# Mutating a nanobody against HypA

The target is HypA from Coriobacteriaceae, a maturation factor from a family that helps deliver nickel to hydrogenases. The site considered here comprises a helix near its N-terminus and a strand near its C-terminus.

Target sequence: MHELGIVSGILETVTAAAREAGASRVVAVSLRIGDLREVVPESLDFAWEVLTEEDPITCGCKLEVEEVHPRSRCLACGEEFDHDRFHVRCPACGGRDTHLLRGRELDLVSMEVES

Starting nanobody (VHH) sequence: QVQLVESGGGLVQPGGSLRLSCAASGFRFSSGRHPAMGWFRQAPGQGLEAVAAIRLPYFIKYYADSVKGRFTISRDNSKNTLYLQMNSLRAEDTAVYYCAAGEGKPIFLAENYDYWGQGTLVTVSS

In silico complex, binder last:
Amino acid sequence: MHELGIVSGILETVTAAAREAGASRVVAVSLRIGDLREVVPESLDFAWEVLTEEDPITCGCKLEVEEVHPRSRCLACGEEFDHDRFHVRCPACGGRDTHLLRGRELDLVSMEVES
Amino acid sequence: QVQLVESGGGLVQPGGSLRLSCAASGFRFSSGRHPAMGWFRQAPGQGLEAVAAIRLPYFIKYYADSVKGRFTISRDNSKNTLYLQMNSLRAEDTAVYYCAAGEGKPIFLAENYDYWGQGTLVTVSS
């Protein structure tokens, strides 16, 4: 499952950081995930539940996700615009030569711990 | 020359909100040189109390039990500014609030912070 691999990698980083910080528990983790990553929310939540229960330091840890909508700049005319995954065309000039500004993020934004 | 300048304090009624800011100069948050930043407060006649802190890497957030669920610490690296969003304020939150930067190991001991602002007064009163 795509989401299982994502969560596993994040939790490796989170647990290592929490232990290095001397924390006894991770209470919440905040992620920023771009829509172009094509993450299924229900699958992400399931993977999170399963994998956080495997380690006492993360048991009960909340997951907070900020979705990032794709945005690009047209290389022909300079127009910046929001778009979906499938329809990347400049609304001003119709050009298809674009540079992605955001929408592919997979970032650990922050984590909250108890010491 | 590291300098921390707090702003955003004032008079507010119980249940109200304030946002404190701490503008840093003399270092960039992105540099990692002072991995911990935090907010401490001192009420009249009281000792210094830790409120919240944030540490690199991964922006690990810590809160005193008295403020959990009401206060949110954050930082904006592009503005080189630390914030404390204070909601559901109570009379017991009345204090001078100080921004601090340092190693923060342990995170809530004031002695582990090398640089301090001059403080901003928050008064919560009817």
């Amino acid at each position: 499952m795509h989401e299982l691999g994502i969560v596993s990698g994040i939790l490796e980083t989170v647990t290592a950081a929490a232990r290095e910080a001397g924390a006894s528990r991770v209470v919440a983790v905040s992620l920023r995930i771009g829509d172009l990553r094509e993450v299924v929310p229900e699958s992400l939540d399931f993977a999170w539940e399963v994998l956080t229960e495997e380690d006492p330091i993360t048991c009960g840890c909340k997951l907070e996700v900020e979705e990032v909508h794709p945005r690009s700049r047209c290389l022909a005319c300079g127009e910046e615009f929001d778009h979906d995954r499938f329809h990347v065309r400049c609304p001003a000039c119709g050009g298809r030569d674009t540079h992605l500004l955001r929408g592919r993020e997979l970032d650990l934004v922050s984590m909250e711990v108890e010491s | 020359q590291v300098q921390l300048v707090e702003s955003g304090g004032g008079l507010v009624q119980p249940g109200g909100s304030l946002r404190l800011s701490c503008a840093a100069s003399g270092f960039r948050f992105s540099s990692g040189r002072h991995p911990a930043m935090g907010w401490f407060r001192q009420a009249p006649g009281q000792g210094l109390e830790a409120v919240a802190a944030i540490r690199l890497p991964y922006f690990i957030k810590y809160y005193a039990d008295s403020v959990k669920g009401r206060f949110t610490i954050s930082r904006d690296n592009s503005k080189n500014t630390l914030y404390l969003q204070m909601n559901s304020l109570r009379a017991e939150d009345t204090a001078v609030y100080y921004c601090a930067a340092g190693e923060g190991k342990p995170i809530f001991l004031a002695e582990n912070y090398d640089y301090w602002g001059q403080g901003t007064l928050v008064t919560v009163s009817s």

All structures here are computer models, and the effects on binding are predicted from them rather than measured. Numbering runs sequentially along each chain and follows no antibody scheme.

In the starting model, the binder's CDR2 lies along the target strand, forming backbone hydrogen bonds with its Met111 and Val113. In the binder's framework, Tyr63 rests against target Glu112, and Lys68 forms a salt bridge with target Glu114. Each candidate is made from, and compared with, the best binder so far, called the template.

## Candidate 1: K61I and Y62K

Problem: Binder Lys61 makes the backbone bonds to target Met111 and Val113 and touches Glu112, while binder Tyr62 rests on target Val113. Would a K61I, Y62K variant lose grip?

Solution: No, its predicted grip is about the same, and the template stays. Ile61 keeps the backbone bonds, which need no particular side chain, but loses target Glu112. Lys62 still touches target Val113 and adds a hydrogen bond to Ser115. Binder Ile60 reaches target Ala21, and binder Lys105 forms a salt bridge with target Glu20. Gains and losses may cancel.

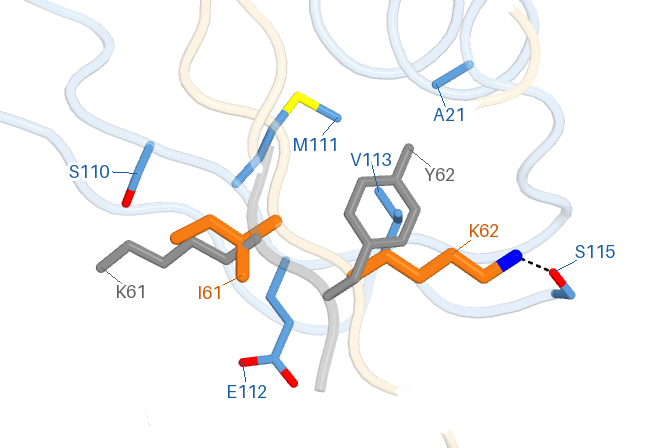
K61I and Y62K, with old side chains gray, new ones orange, and target residues including Glu112, Val113 and Ser115 blue. The close-ups each come from a single predicted structure, whose polar contacts are dashed; a bond that most other predictions lack is treated as absent in the text.

## Candidate 2: Y58F and K61S

Problem: Binder Tyr58 lies against target Thr13, Ala17 and Leu108, and binder Lys61 pairs with the strand. Characterise the effect of Y58F with K61S on binding.

Solution: Strongly unfavourable: predicted binding suffers greatly. The binder cannot be placed reliably, so contacts cannot tell us whether the lost hydroxyl or the shortened side chain at 61 matters more.

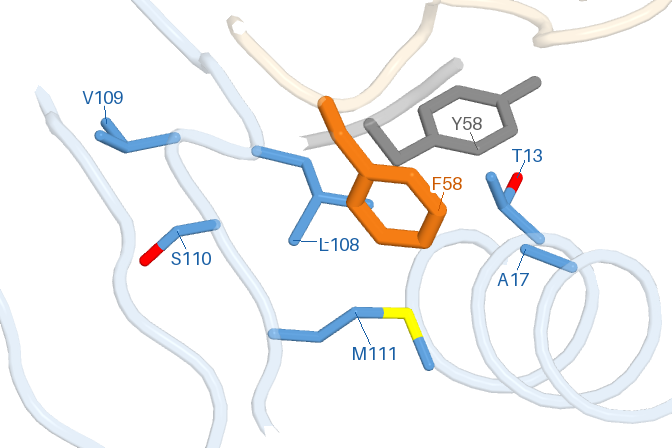
Y58F beside target Thr13, Ala17 and Leu108.

## Candidate 3: I60V

Problem: Binder Ile60 touches target Ala17, Met111 and Val113, spanning helix and strand. Would you expect I60V to destabilise the complex?

Solution: Yes, the complex is predicted to be less stable, and no dependable pose emerges. Valine is one carbon smaller and, in this template, may fill the hydrophobic space less well.

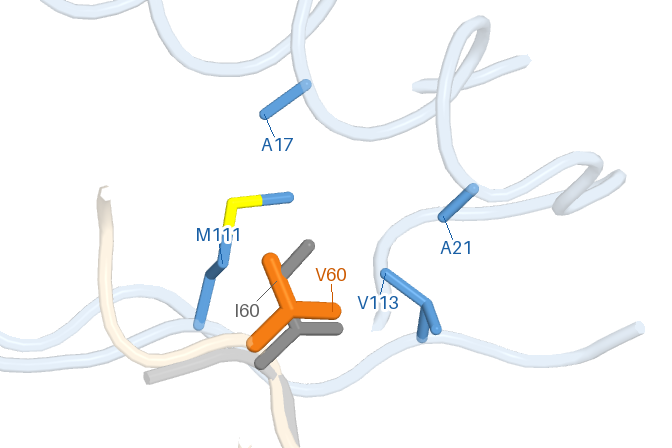
I60V among target Ala17, Ala21, Met111 and Val113.

## Candidate 4: Y58A and Y62A

Problem: Binder Tyr58 covers target Thr13, Ala17 and Leu108, and binder Tyr62 meets target Val113. If both became alanine, would the grip loosen?

Solution: No, the modelled grip hardly changes, and the template is kept. Ala58 only grazes target Ala17 and Leu108 through Met111, while Ala62 brushes target Val113. Binder Lys105 gains a salt bridge with target Glu20, though binder Asp65 nears the similarly charged target Glu114. The bridge may help offset the missing rings.

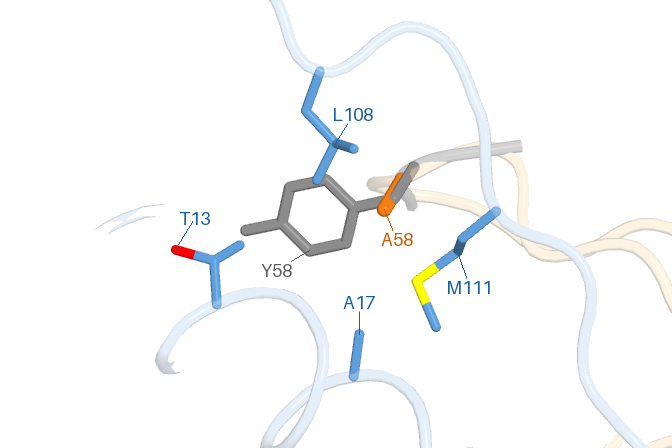
Y58A facing target Thr13, Ala17, Leu108 and Met111.

## Candidate 5: K61E

Problem: Binder Lys61 lies against target Glu112 while its backbone pairs with the strand. How would you characterise the effect of K61E?

Solution: Unfavourable: computed binding suffers, and the pose is uncertain. Repulsion from target Glu112 is plausible, though losing lysine's long hydrocarbon stem could also matter.

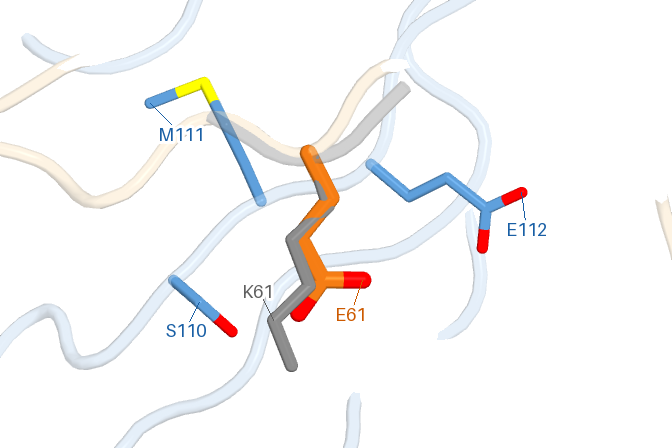
K61E opposite target Ser110, Met111 and Glu112.

## Candidate 6: Y58S

Problem: Binder Tyr58 contacts target Thr13, Ala17 and Leu108. Is Y58S likely to destabilise the complex?

Solution: Yes, predicted stability falls, with no trustworthy pose to inspect. Size alone is a doubtful explanation, since alanine is tolerated alongside Y62A. A small polar group may suit this largely nonpolar patch poorly.

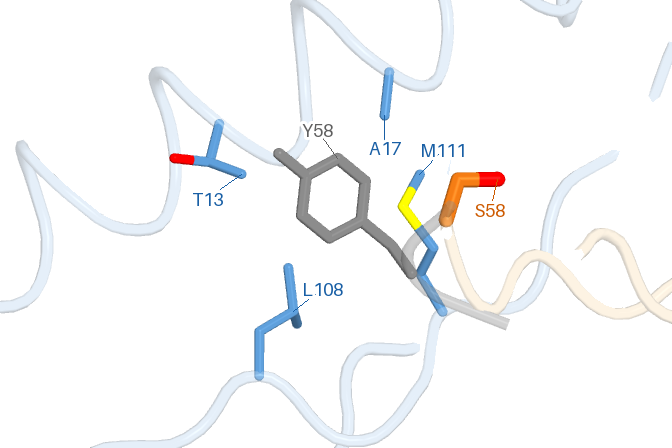
Y58S near target Thr13, Ala17 and Leu108.

## Candidate 7: Y58R and F59V

Problem: Binder Tyr58 sits on that same patch, and binder Phe59 leans on target Ser110. Would a Y58R, F59V variant lose grip?

Solution: Yes, its grip is predicted to loosen sharply, and its placement is unresolved. A charge beside target Ala17 and Leu108 may be costly, as may less packing at 59, but the two effects cannot be separated.

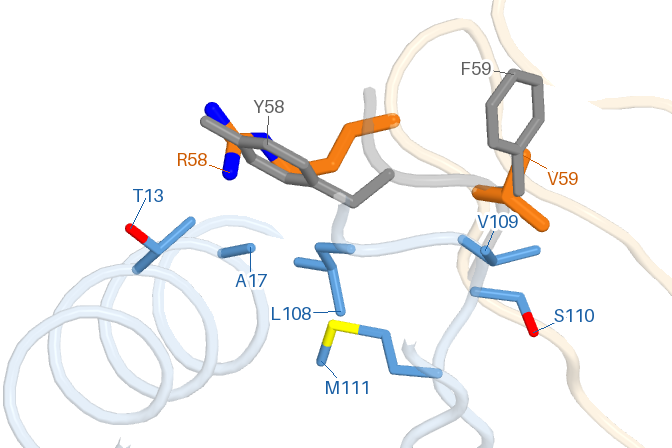
Y58R and F59V with target Thr13, Ala17, Leu108 and Ser110.

## Candidate 8: K61T

Problem: Binder Lys61 bonds to target Met111 and Val113 and touches Glu112. Characterise the effect of K61T.

Solution: Unfavourable: binding is expected to weaken, and no clear pose results. Threonine is uncharged, so repulsion cannot explain every loss here. A short polar side chain may cover the strand poorly.

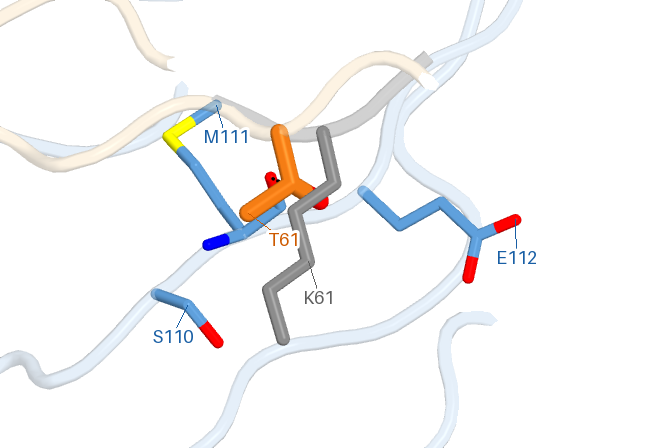
K61T next to target Ser110, Met111 and Glu112.

## Candidate 9: Y58S and K61Y

Problem: Binder Tyr58 meets target Thr13, Ala17 and Leu108, and binder Lys61 meets target Met111 through Val113. Would you expect Y58S with K61Y to destabilise the complex?

Solution: Yes, computed stability drops steeply, leaving no reliable contacts. Y58S is already unfavourable alone, and tyrosine at 61 evidently fails to rescue it.

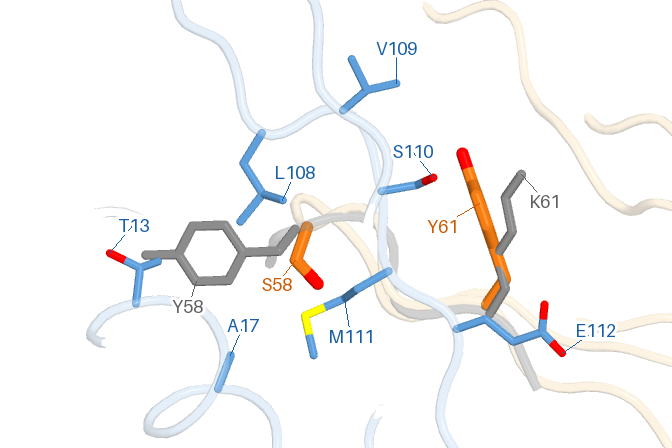
Y58S and K61Y laid onto the template's pose, near target Thr13, Ala17, Leu108 and Glu112.

## Candidate 10: F59Y and I60Y

Problem: Binder Phe59 touches target Ser110, and binder Ile60 touches target Ala17, Met111 and Val113. With tyrosine at both positions, would the binder lose grip?

Solution: Yes, its predicted grip is far looser, and the model settles on no firm arrangement. Crowding at 60 is a possible cause, though this pair does not isolate it.

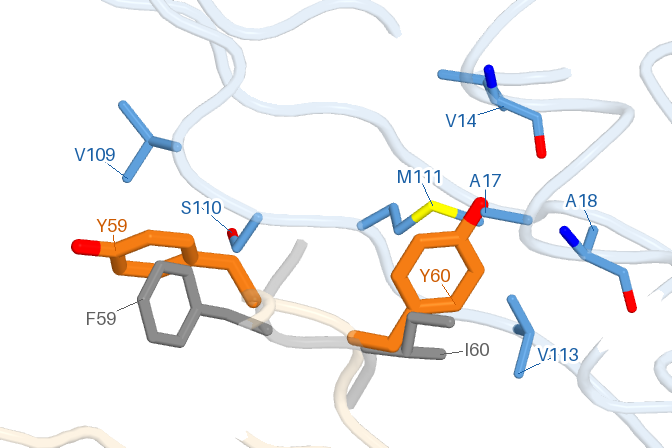
F59Y and I60Y overlaid on the template's pose, with target Ala17, Ser110, Met111 and Val113.

## Candidate 11: I60Y

Problem: Binder Ile60 sits between target Ala17 on the helix and Met111 and Val113 on the strand. Characterise the effect of I60Y alone.

Solution: Strongly unfavourable: predicted binding suffers badly even without F59Y. No secure pose is found, but a bulky ring with a polar tip probably fits this hydrophobic space poorly.

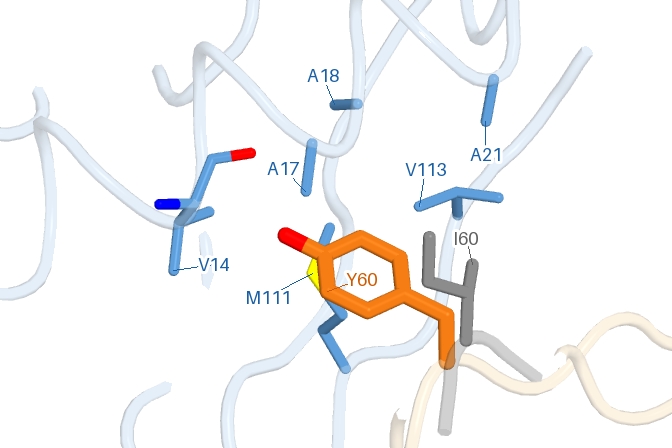
I60Y placed on the template's pose, among target Val14, Ala17, Ala18, Met111 and Val113.

## Candidate 12: K61W

Problem: Binder Lys61 pairs with the strand and rests against target Glu112. Would you expect K61W to destabilise the complex?

Solution: No, modelled stability is about the same, and the template stands. Trp61 keeps both backbone bonds and covers target Ser110 and Glu112. Binder Arg55 gains a salt bridge to target Glu20 and contact with Ala21, while binder Tyr58 and Tyr63 lose target Ala17 and Glu112, respectively. Positive charge at 61 thus seems dispensable, and nonpolar surface may matter more.

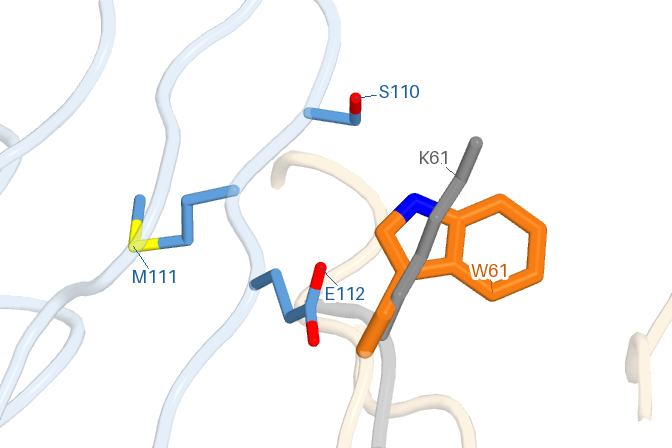
K61W over target Ser110, Met111 and Glu112.

## Candidate 13: F59M

Problem: Binder Phe59 rests on target Ser110. If the F59M variant were made, would it lose grip?

Solution: No, its grip is predicted to tighten, and it becomes the template. Met59 keeps the contact with target Ser110 and adds a backbone hydrogen bond to target Met111. The flexible, unbranched side chain may let the main chain settle closer and extend the strand pairing.

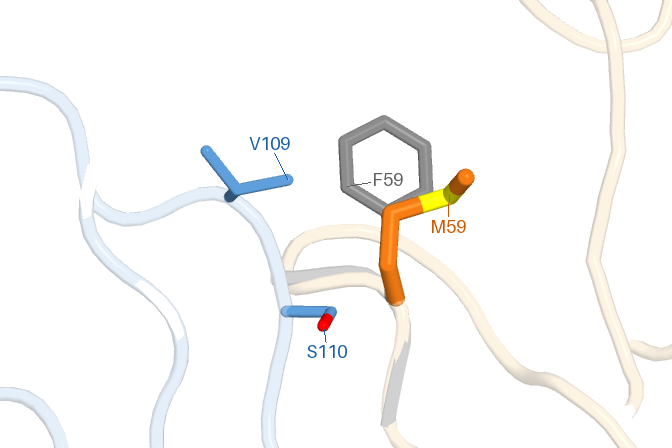
F59M beside target Val109 and Ser110.

## Candidate 14: R28S and P35K

Problem: Binder Arg28 and Pro35, both in CDR1, make no consistent contact with the target. Characterise the effect of R28S with P35K.

Solution: Favourable: predicted binding improves, and both mutations join F59M in the template. Neither new residue makes lasting contact with the target, although binder Ile60 regains its original contact with target Ala17. The contacts do little to explain the gain. An indirect effect on loop shape is possible, and neither mutation can be credited alone.

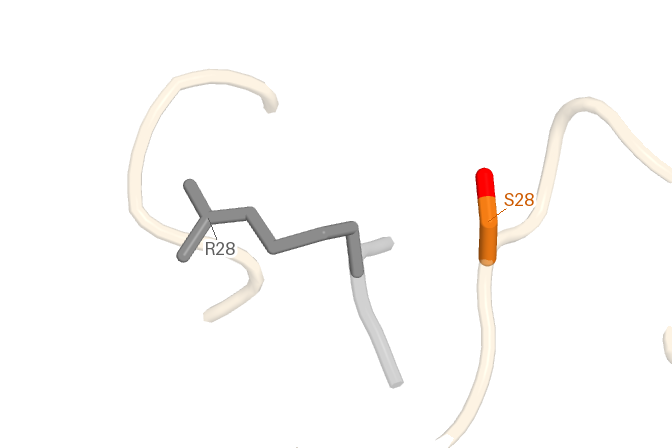
R28S, with no target residue near enough to be drawn.

## Candidate 15: K61N

Problem: Binder Lys61 still bonds to target Met111 and Val113 and touches Glu112. Is K61N likely to destabilise the complex?

Solution: Yes, the complex is predicted to be far less stable, and its geometry is uncertain. Like threonine, asparagine is short and polar. It also tends to disfavour strands, which may disturb the backbone pairing.

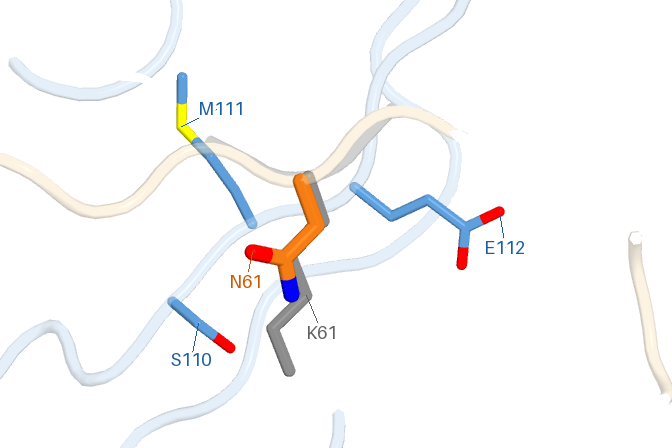
K61N laid onto the template's pose, by target Ser110, Met111 and Glu112.

## Candidate 16: M59G and K61I

Problem: Binder Met59 touches target Ser110 and bonds to Met111, while binder Lys61 engages target Met111 through Val113. Would an M59G, K61I variant lose grip?

Solution: Yes, its computed grip loosens greatly. Both positions keep their backbone bonds, Ile61 covers target Ser110 and Glu112, and binder Arg75 gains a hydrogen bond to the backbone of target Val109. Gly59, however, loses the packing against target Ser110. Since K61I is tolerated in candidate 1, glycine's flexibility and missing side chain are the likelier cause, though M59G is not tested alone.

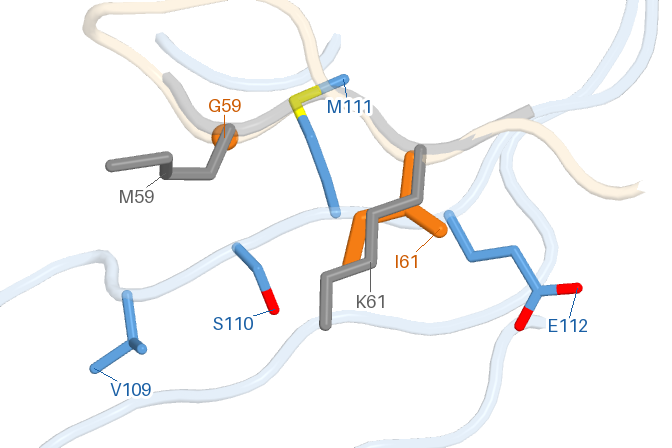
M59G and K61I along target Val109 through Glu112.

## Candidate 17: I60V and F108L

Problem: Binder Ile60 contacts target Ala17, Met111 and Val113, while binder Phe108, in CDR3, has no steady partner on the target. Characterise the effect of I60V with F108L.

Solution: Favourable: binding is predicted to improve, and both mutations enter the template. Val60 keeps target Met111 and Val113 but leaves Ala17, and binder Leu108 reaches target Ser115. Binder Arg55 forms a salt bridge with target Glu20 and touches Ala21, and binder Lys105 also meets target Glu20. Binder Tyr58 and Tyr62 lose target Ala17 and Val113, respectively.

The binder may have shifted to a position that suits valine. I60V alone is unfavourable in the starting design, so the gain probably depends on F108L, the earlier mutations, or both.

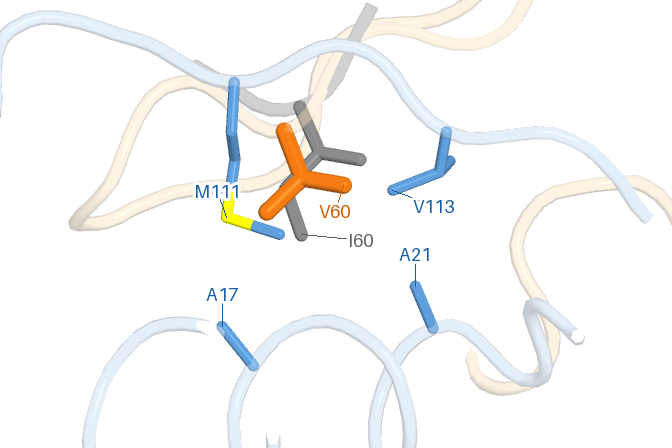
I60V with target Ala17, Ala21, Met111 and Val113.

## Candidate 18: V60T and G104Y

Problem: Binder Val60 lies against target Met111 and Val113, and binder Gly104 skims target Glu20 and Ala21. Would you expect V60T with G104Y to destabilise the complex?

Solution: Yes, predicted stability falls greatly, so the template is retained. Without a reliable pose the cause is uncertain. Threonine may bury a hydroxyl among hydrophobic groups, tyrosine may crowd the helix, or both.

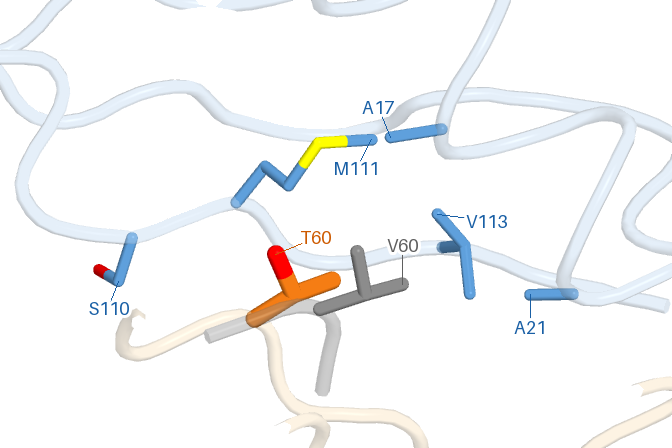
V60T overlaid on the template's pose, near target Ala17, Ala21, Met111 and Val113.

## The design with R28S, P35K, F59M, I60V and F108L

Candidate 17 is the best design overall. It is predicted to bind far better than the starting nanobody, and its interface is modelled with confidence.

Final sequence: QVQLVESGGGLVQPGGSLRLSCAASGFSFSSGRHKAMGWFRQAPGQGLEAVAAIRLPYMVKYYADSVKGRFTISRDNSKNTLYLQMNSLRAEDTAVYYCAAGEGKPILLAENYDYWGQGTLVTVSS

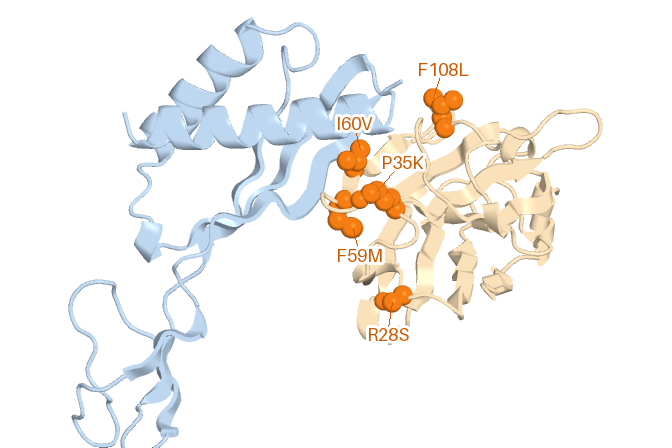
The whole final complex, with the target pale blue, the binder pale orange, and side chains that differ from the start as orange spheres.

## What this target wants from a binder

The predictions favour a CDR2 that pairs with the target strand, with backbone bonds from binder position 59 to target Met111 and from position 61 to target Met111 and Val113. Methionine is preferred to phenylalanine at 59. Position 61 suits side chains with substantial nonpolar surface, such as lysine or tryptophan. Position 60 calls for a compact aliphatic residue, isoleucine or valine depending on the rest of the binder.

Around this core, the best model pairs binder Arg55 and Lys68 with the acidic target Glu20 and Glu114. Binder Tyr58 covers target Thr13 and Leu108, although alanine is tolerated there alongside Y62A, and binder Tyr63 rests on target Glu112. From CDR3, Lys105 touches target Glu20, Ile107 forms a backbone bond with target Ala21, and Leu108 meets target Ser115.

The predictions argue against serine at 58, tyrosine at 60, and glutamate, threonine or asparagine at 61. Arginine at 58, glycine or valine at 59, threonine at 60 and tyrosine at 104 also warrant caution, though each is seen only in combination.